# Fitting a nanobody to the strands and loops of a bacterial peptidase A2 domain

A surface that mixes hydrophobic side chains, exposed backbone and charges of both signs poses an awkward chemical problem. A binder has to cover the greasy parts while giving each polar group it buries a partner to replace the lost water. The target here, a bacterial peptidase A2 domain-containing protein, presented such a surface.

Target sequence: MQLIRRYDLPFTSVSIAYRESTIEIPQVLVDTGSASTVISADLVDSIGIFPLPDDRIVTIRGVGGSEVVFRRRVDFLQVGEKKLTNFELEVGGMDYGFEINGILGMDFLVEAKAIINLHTMSLTFDS

Starting nanobody (VHH): QVQLVESGGGLVQAGGSLRLSCAASRYGVNLYFGAWFRRAPGKEREFVAAINLGTGRKYYADSVKGRFTISRDHAKNTVSLQMNSLRPEDTAVYYCAIYGLEGDEEDGGLDPYWGQGTRVTVSA

Co-folded model of the target and the binder:
């Protein structure tokens, strides 16, 4: 599938299904430097993803400081034709110095057997 | 140990307003996240609103968007919930939850401290 170059970085769309709802989220940064996949809280609240009484908050450390997220297991996370079921997202704010809707991290990329070709700006998945 | 004191609940007519407040006792370090949950009779606790206390980013359940506003007061170490255009279905016990950094939790995350709850009753 073709990645979109924005701010000189690779972006894609992801689809998230939770309970009986699905949302497509554009402008997700493909980031091999992130251990986890993080999605904007503002975008997923429309499908019922928001804090629950039993949720714990996780801190994510970055160069500019710490961010707080909560975790949510979703029915699937899909990128192109690759669907991972029962996937655990992190949900929180997106303060990365530019506008993004999420980070597609190593947790997805490794499990999905992702192949990132920066010459062709493509993302494919090994079977 | 963090102690949470909620206030501002009561009886109000439909269409009215209330302001809830949640004050945390100071026990040392920064508070990271504040939230309000509610429990209607015979139901489970449900999310109402949250605020990231560091960035000020706010989150709302769909059922309260446009009617409720969460805010913080740095000087008083409080989290408030302004509830406007109240409806009978907003009748519940409202609970404050505050997440504080008490140590470096690499894989477990932070548990909330809960208030005892404040009752809100909205009459038709």
């Amino acid at each position: 599938m073709q990645l979109i170059r924005r701010y000189d970085l690779p972006f894609t769309s992801v689809s998230i299904a939770y309970r009986e709802s699905t949302i497509e989220i554009p402008q997700v940064l493909v980031d091999t430097g992130s251990a986890s996949t993080v999605i904007s809280a503002d975008l997923v609240d429309s499908i019922g993803i928001f804090p629950l009484p039993d949720d714990r908050i996780v801190t994510i450390r970055g160069v500019g400081g710490s961010e707080v997220v909560f975790r949510r297991r979703v029915d699937f996370l899909q990128v192109g034709e690759k669907k991972l079921t029962n996937f655990e997202l992190e949900v929180g704010g997106m303060d990365y110095g530019f506008e993004i809707n999420g980070i597609l991290g190593m947790d997805f990329l490794v499990e999905a057997k992702a192949i990132i070709n920066l010459h062709t700006m493509s993302l494919t998945f090994d079977s | 140990q963090v102690q949470l004191v909620e206030s501002g609940g009561g009886l109000v007519q439909a269409g009215g307003s209330l302001r809830l407040s949640c004050a945390a006792s100071r026990y040392g370090v920064n508070l990271y996240f504040g939230a309000w949950f509610r429990r209607a009779p015979g139901k489970e606790r449900e999310f109402v609103a949250a605020i990231n206390l560091g960035t000020g980013r706010k989150y709302y359940a769909d059922s309260v968007k446009g009617r409720f506003t969460i805010s913080r007061d740095h000087a008083k170490n409080t989290v408030s919930l302004q509830m406007n255009s109240l409806r009978p279905e907003d009748t519940a016990v409202y609970y404050c939850a505050i997440y504080g950094l008490e140590g470096d939790e690499e894989d477990g995350g932070l548990d909330p401290y809960w208030g005892q709850g404040t009752r809100v009753t909205v009459s038709a």

All structures and changes in binding were predicted by computer, not measured at the bench. Each mutant was made from the current lead, the best design up to that point, and ranked against it. Numbering runs sequentially along each chain and follows no antibody scheme.

## Y99F

Y99F, in the binder's CDR3, ranked lower than the starting design. The substitution kept the aromatic ring and removed only its hydroxyl. Neither design could be placed reliably on the target, so the drop could not be traced to a lost hydrogen bond.

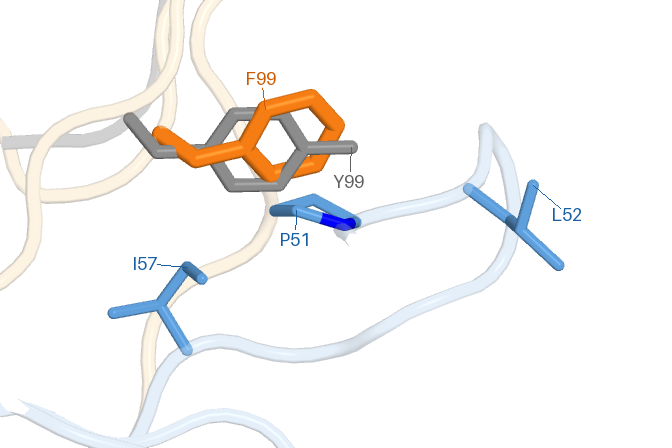
Y99F near target P51, L52 and I57, with the old binder laid onto the new pose, the old side chain in gray, the new one in orange and target residues in blue. In every panel, a dashed line is a polar contact in that particular model; the text goes by what most predictions agree on, which may be fewer bonds.

## Y99I

With Y99I the design also ranked lower. Isoleucine kept the position hydrophobic but exchanged a flat ring for a shorter, branched shape. The binding geometry remained uncertain.

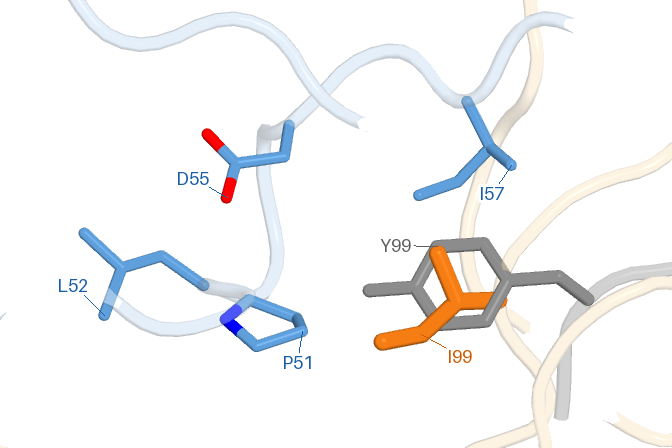
Y99I with target P51, L52, D55 and I57, the old binder superposed on the new pose.

## Y99S

Y99S ranked below the start. Serine offered a hydroxyl without the ring, much closer to the backbone, but there were no trustworthy contacts to interpret.

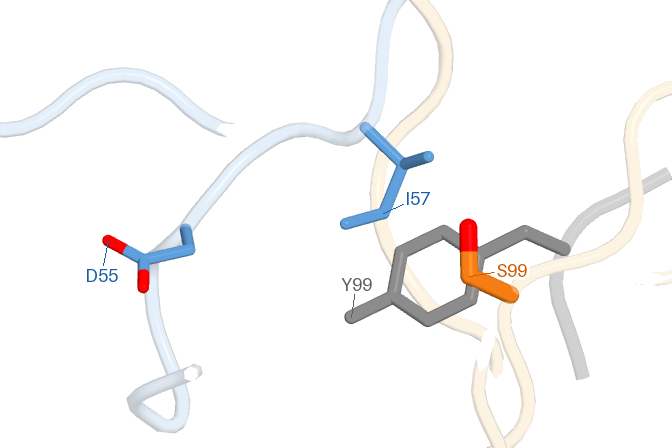
Y99S beside target D55 and I57.

## N52W + Y99L + P112H

The triple mutant N52W + Y99L + P112H ranked lower. It put a bulky indole in CDR2, while CDR3 lost its tyrosine at 99 and a backbone-restraining proline. The pose was unresolved, and the effects of the substitutions could not be separated.

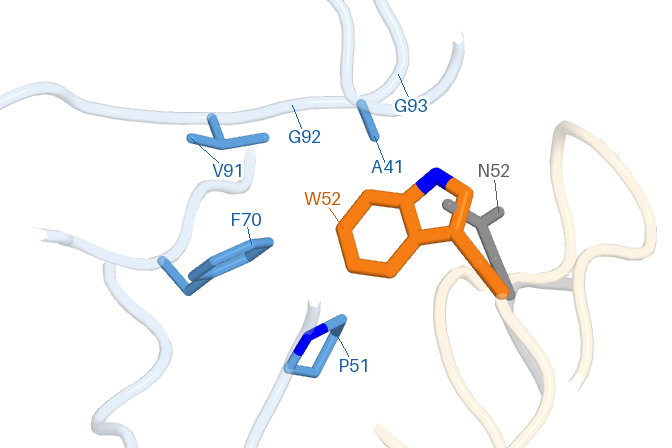
N52W with target A41, P51, F70 and V91 to G93, the old binder laid onto the new pose.

## Y99A

Cutting the side chain back to a methyl group with Y99A lowered the ranking. Again no reliable pose emerged. Since aromatic, branched, polar and small replacements had all fallen short, tyrosine's combination of ring and hydroxyl seemed to suit this position.

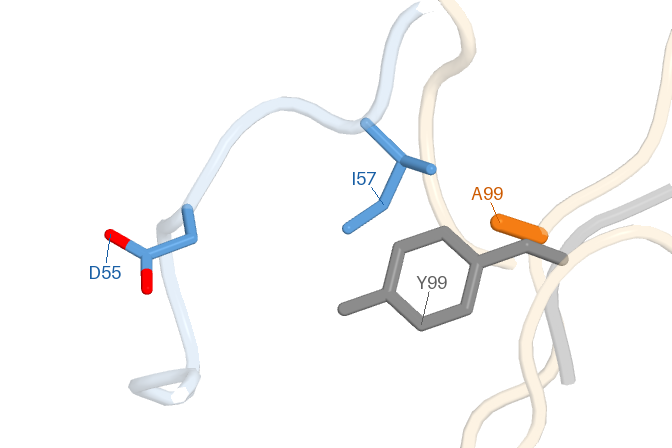
Y99A beside target D55 and I57.

## N52Y + Y99L + P112G

N52Y + Y99L + P112G came out lower than the start. It enlarged binder residue 52, made 99 aliphatic and probably loosened CDR3 by trading proline for glycine. With the complex still poorly defined, no one substitution could be blamed.

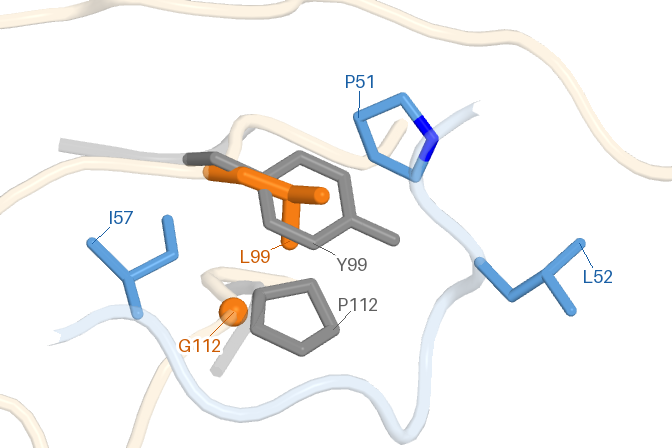
Y99L + P112G with target P51, L52 and I57, the old binder overlaid on the new pose.

## N52I

On its own, N52I ranked lower. A polar amide in CDR2 became a hydrocarbon of similar size, which hinted at a preference for polarity, although no dependable contacts supported that reading.

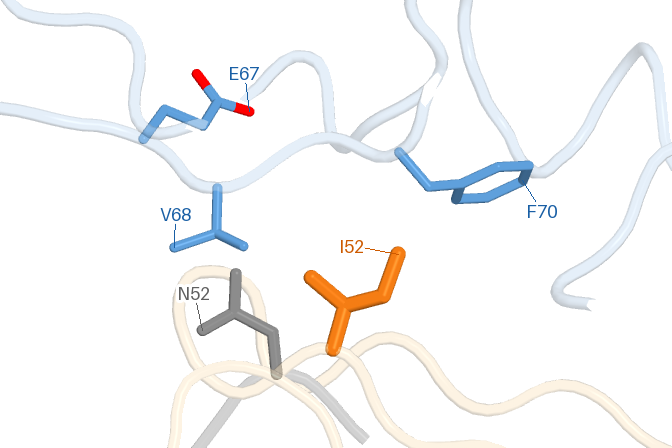
N52I near target E67, V68 and F70.

## T55Y

T55Y, further along CDR2, ranked lower as well. Replacing a small hydroxyl-bearing side chain with a large aromatic one left the binder's placement in doubt and the drop unexplained. The starting design remained the current lead.

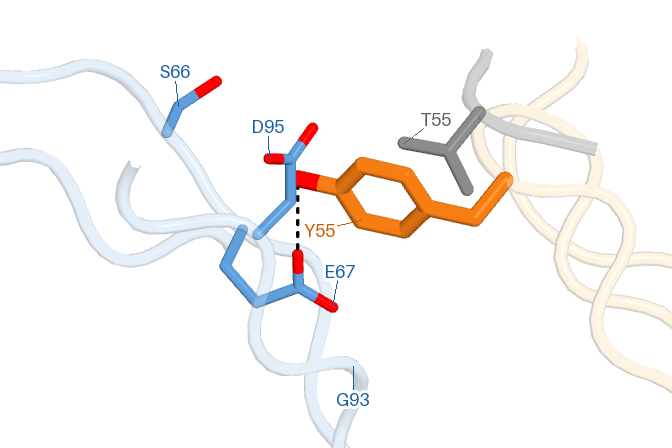
T55Y with target S66, E67, G93 and D95.

## R57H + L101R + D107E

R57H + L101R + D107E ranked far higher and became the current lead. The nanobody now took up a well-defined position. In CDR2, H57 hydrogen-bonded to target D42, in a helix, and rested against target G93. In CDR3, R101 formed a hydrogen bond to target T59, while E107 lay along target I60 and R61, making a salt bridge to the arginine and a hydrogen bond to its backbone.

Each change had a plausible rationale. Glutamate reaches one methylene further than aspartate, arginine has side-chain hydrogen-bond donors that leucine lacks, and a compact ring can sit close to a glycine. Because the substitutions arrived together, this mutant did not show which mattered most.

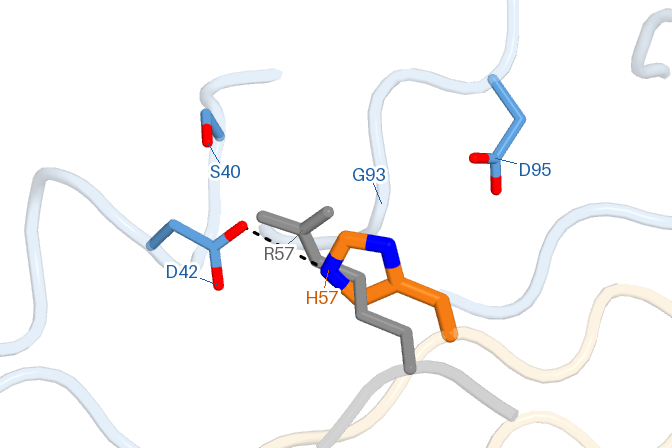
R57H among target S40, D42, G93 and D95.

## F33L + H57Y + G108L

F33L + H57Y + G108L ranked far lower than the new lead. In CDR1, F33 had touched both I57 and V68 of the target, whereas leucine reached only V68. Binder Y57 kept the contacts that histidine had made with target D42 and G93.

Binder L108 gained contact with target V58 and retained the backbone-to-backbone bond to target T59, but lost glycine's other hydrogen bond to that residue. Nearby, binder E106 lost its backbone bond to T59, and E107 let go of target I60 and the R61 backbone. Thinner hydrophobic cover and a disturbed CDR3 may both have contributed, and a cost from the tyrosine could not be excluded.

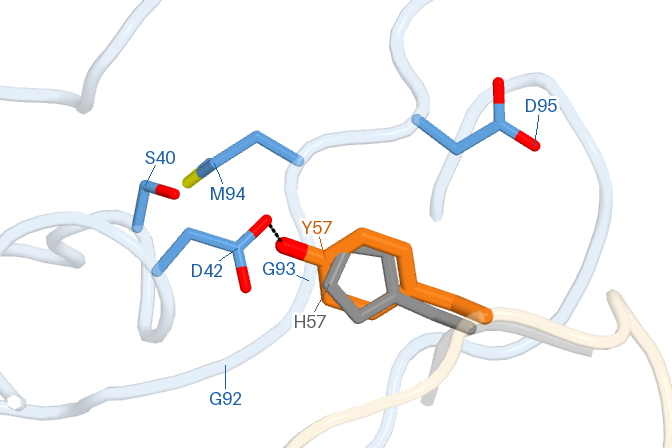
H57Y with target S40, D42 and G92 to D95.

## H57F

H57F ranked higher and was carried forward. Phenylalanine gave up the hydrogen bond to target D42 and instead nestled against target A41, D42 and G93. Binder Y59 gained contacts with target P51 and F70, and the backbone of binder E106 picked up a hydrogen bond to target S66.

A nearby aspartate might suggest a polar partner, but an alanine methyl and a glycine backbone also make a good seat for a nonpolar ring. Here the closer fit appeared to be worth more than the hydrogen bond.

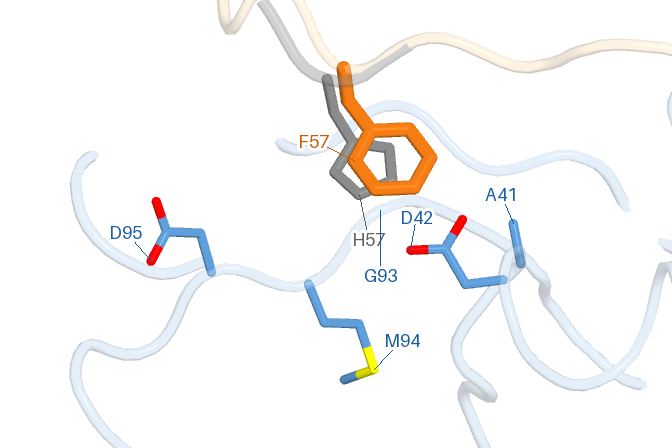
H57F with target A41, D42, G93, M94 and D95.

## F33Y + E106T + G108T

The ranking fell far lower with F33Y + E106T + G108T, and the complex was no longer reliably defined. In the current lead, F33 had covered target I57 and V68, the E106 backbone had bonded to target T59 and S66, and G108 had paired with T59. A hydroxyl on that hydrophobic patch could be costly, as could β-branched threonines in a loop that binds through its backbone. Neither possibility was tested alone.

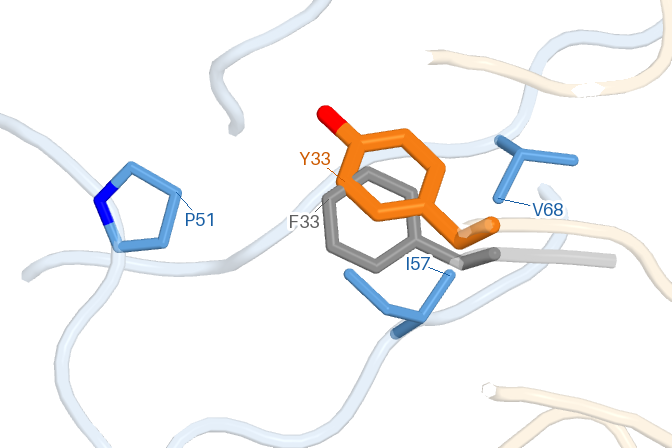
F33Y near target P51, I57 and V68.

## Y99R

Y99R ranked far lower. The tyrosine had leaned on target I57, and with arginine in its place the binder had no dependable pose. A charged group is probably a poor neighbour for that isoleucine. Hydrophobic contact seemed only part of the explanation, however, since even phenylalanine had ranked below tyrosine in the starting background.

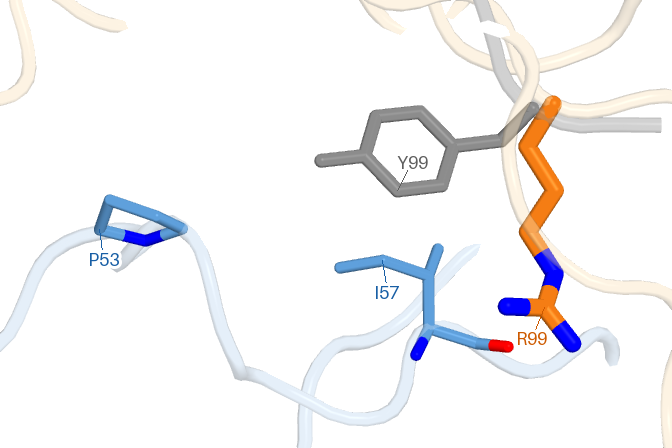
Y99R with target P53 and I57, the mutant laid onto the earlier design's pose.

## Y59R

Y59R, in the binder's CDR2, also ranked far below the current lead. The tyrosine had spanned target A41, P51 and F70, where a helix, a loop and a strand meet in a nonpolar patch. The mutant could not be placed with confidence. Arginine presumably could not replace the ring's broad hydrophobic face, despite the acidic residues on the adjoining target helix.

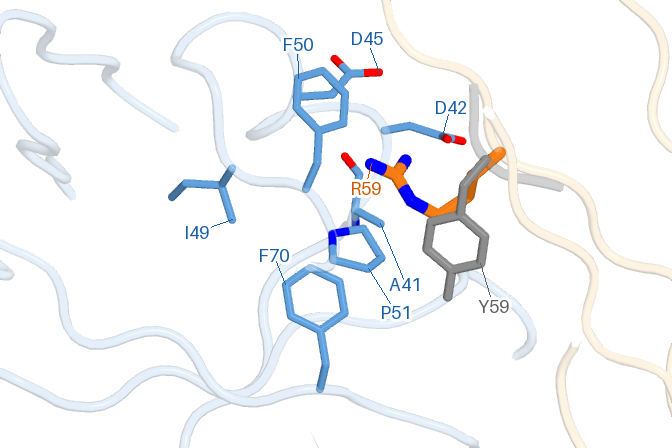
Y59R among target A41, D42, D45, F50, P51 and F70.

## N52D

N52D ranked higher and became the current lead. Aspartate kept asparagine's contact with target V68 and added a hydrogen bond to that residue's backbone. The two side chains are nearly the same size, but a carboxylate is a stronger acceptor for a backbone NH. A preference for a short acceptor would also fit the lower ranking of isoleucine here and, less directly, those of the triple mutants containing tryptophan or tyrosine.

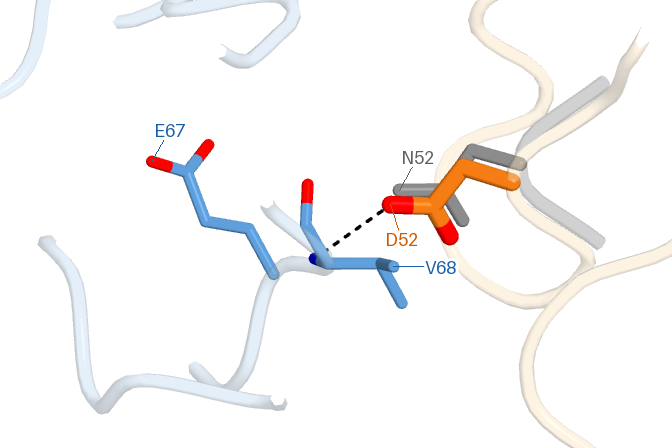
N52D beside target E67 and V68.

## E107Q + G108E + L110W

Together, the CDR3 substitutions E107Q + G108E + L110W ranked far lower. Neutral Q107 lost the salt bridge and the other contacts with target I60 and R61, and merely grazed target T59. Binder E108 kept the main-chain pairing with T59 but lost the additional hydrogen bond. Binder W110 still held target I57 by backbone bonding and packing, yet gave up leucine's contacts with V58 and T59.

The changes spread beyond CDR3. Binder Y32 parted from target T59, F33 shifted from target V68 to P51, and D52 lost its bond to the V68 backbone. New contacts from binder G109 and D111 to target R56 did not compensate. The pattern suggested a shifted interface, without identifying which substitution caused it.

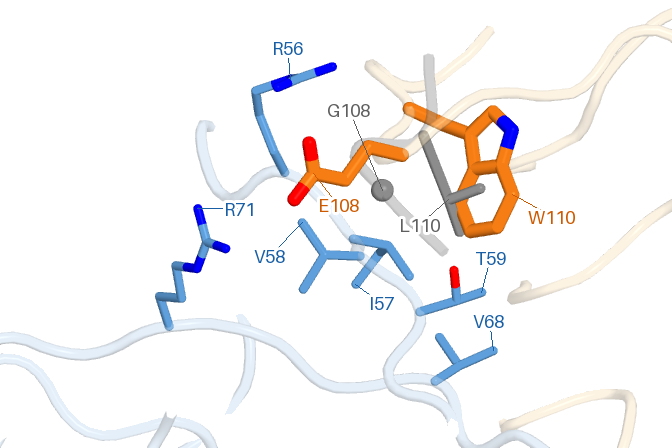
G108E + L110W with target R56 to T59, V68 and R71.

## R101L

Restoring the starting leucine with R101L gave a lower rank, so arginine stayed. The hydrogen bond to target T59 disappeared, and leucine found no consistent partner. Binder E106 also lost its backbone bond to T59, and E107 lost its hold on target I60 and the R61 backbone.

Contacts did appear between binder F37 and target P51, binder T55 and target E67, and binder E105 and the target T59 backbone, but they were not enough. This single reversion showed that R101 contributed to predicted binding, perhaps partly by steadying the rest of CDR3.

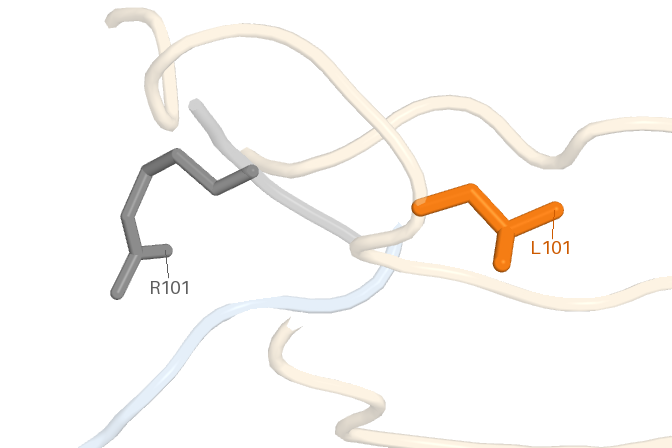
R101L with the old binder laid onto the new pose and no target residue close enough to be drawn.

## G108R

G108R ranked about level with the current lead and was not kept. Arginine preserved glycine's backbone bonds to target T59, added a bond to that residue's backbone, touched target V58 and formed a salt bridge with target E90. Binder L110 also gained contact with target V68.

Against this, the new positive charge sat close to target R71, binder E106 lost its backbone bond to T59, and E107 slipped from target I60 and the R61 backbone. Gains and losses apparently cancelled. Glycine was therefore not essential at 108, and the poor results of the combined mutants with leucine, threonine or glutamate there could not be put down to bulk at this position alone.

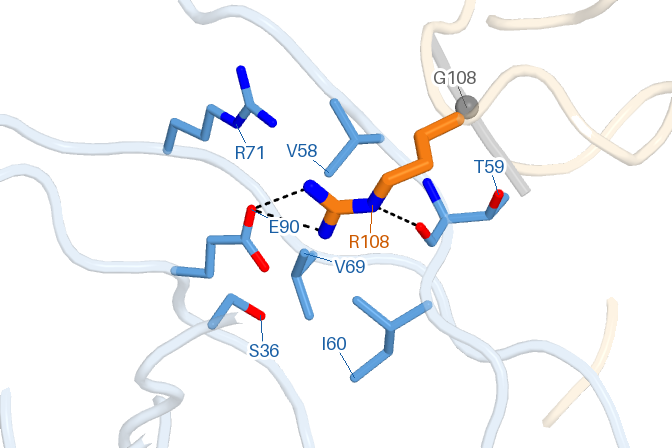
G108R with target V58, T59, I60, R71 and E90.

## The final design

The best design was the lead established by N52D. It differed from the start by N52D + R57F + L101R + D107E, ranked far higher and had a confidently predicted interface.

Final sequence: QVQLVESGGGLVQAGGSLRLSCAASRYGVNLYFGAWFRRAPGKEREFVAAIDLGTGFKYYADSVKGRFTISRDHAKNTVSLQMNSLRPEDTAVYYCAIYGREGDEEEGGLDPYWGQGTRVTVSA

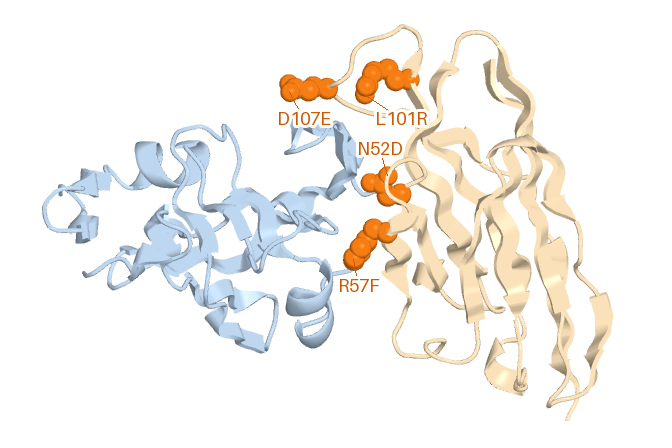
The whole final complex, with the target in pale blue, the binder in pale orange and the side chains of N52D + R57F + L101R + D107E as orange spheres.

## What this target wants from a binder

The predictions favored a CDR3 running along the target strand from I57 to R61. Binder G108 and L110 paired their backbones with target T59 and I57, R101 hydrogen-bonded to T59, and the glutamates at 106 and 107 met the charge of target R61. Around them, binder Y32 covered target T59, Y99 covered I57, and F33 bridged I57 and V68.

In CDR2, the preferred side chains were a short acceptor, aspartate, at 52 for the target V68 backbone, a nonpolar ring at 57 against target A41, D42 and G93, and tyrosine at 59 over target A41, P51 and F70. The framework also took part, with binder F37, R45, F47 and W114 against the target's F50 to P53 loop. Binder K65 formed a salt bridge with target D45, which also lay near the like charge of binder D62. None of these framework positions was varied.

The predictions argued against arginine in place of the binder tyrosines at 59 and 99, any of the other replacements tried at 99, and aliphatic side chains at 52 or 101. Combined changes involving F33 or the 106 to 110 stretch were also costly. Above all, they favored judging a substitution by its effect on the whole interface, since a new salt bridge brought no predicted gain when neighbouring contacts were lost with it.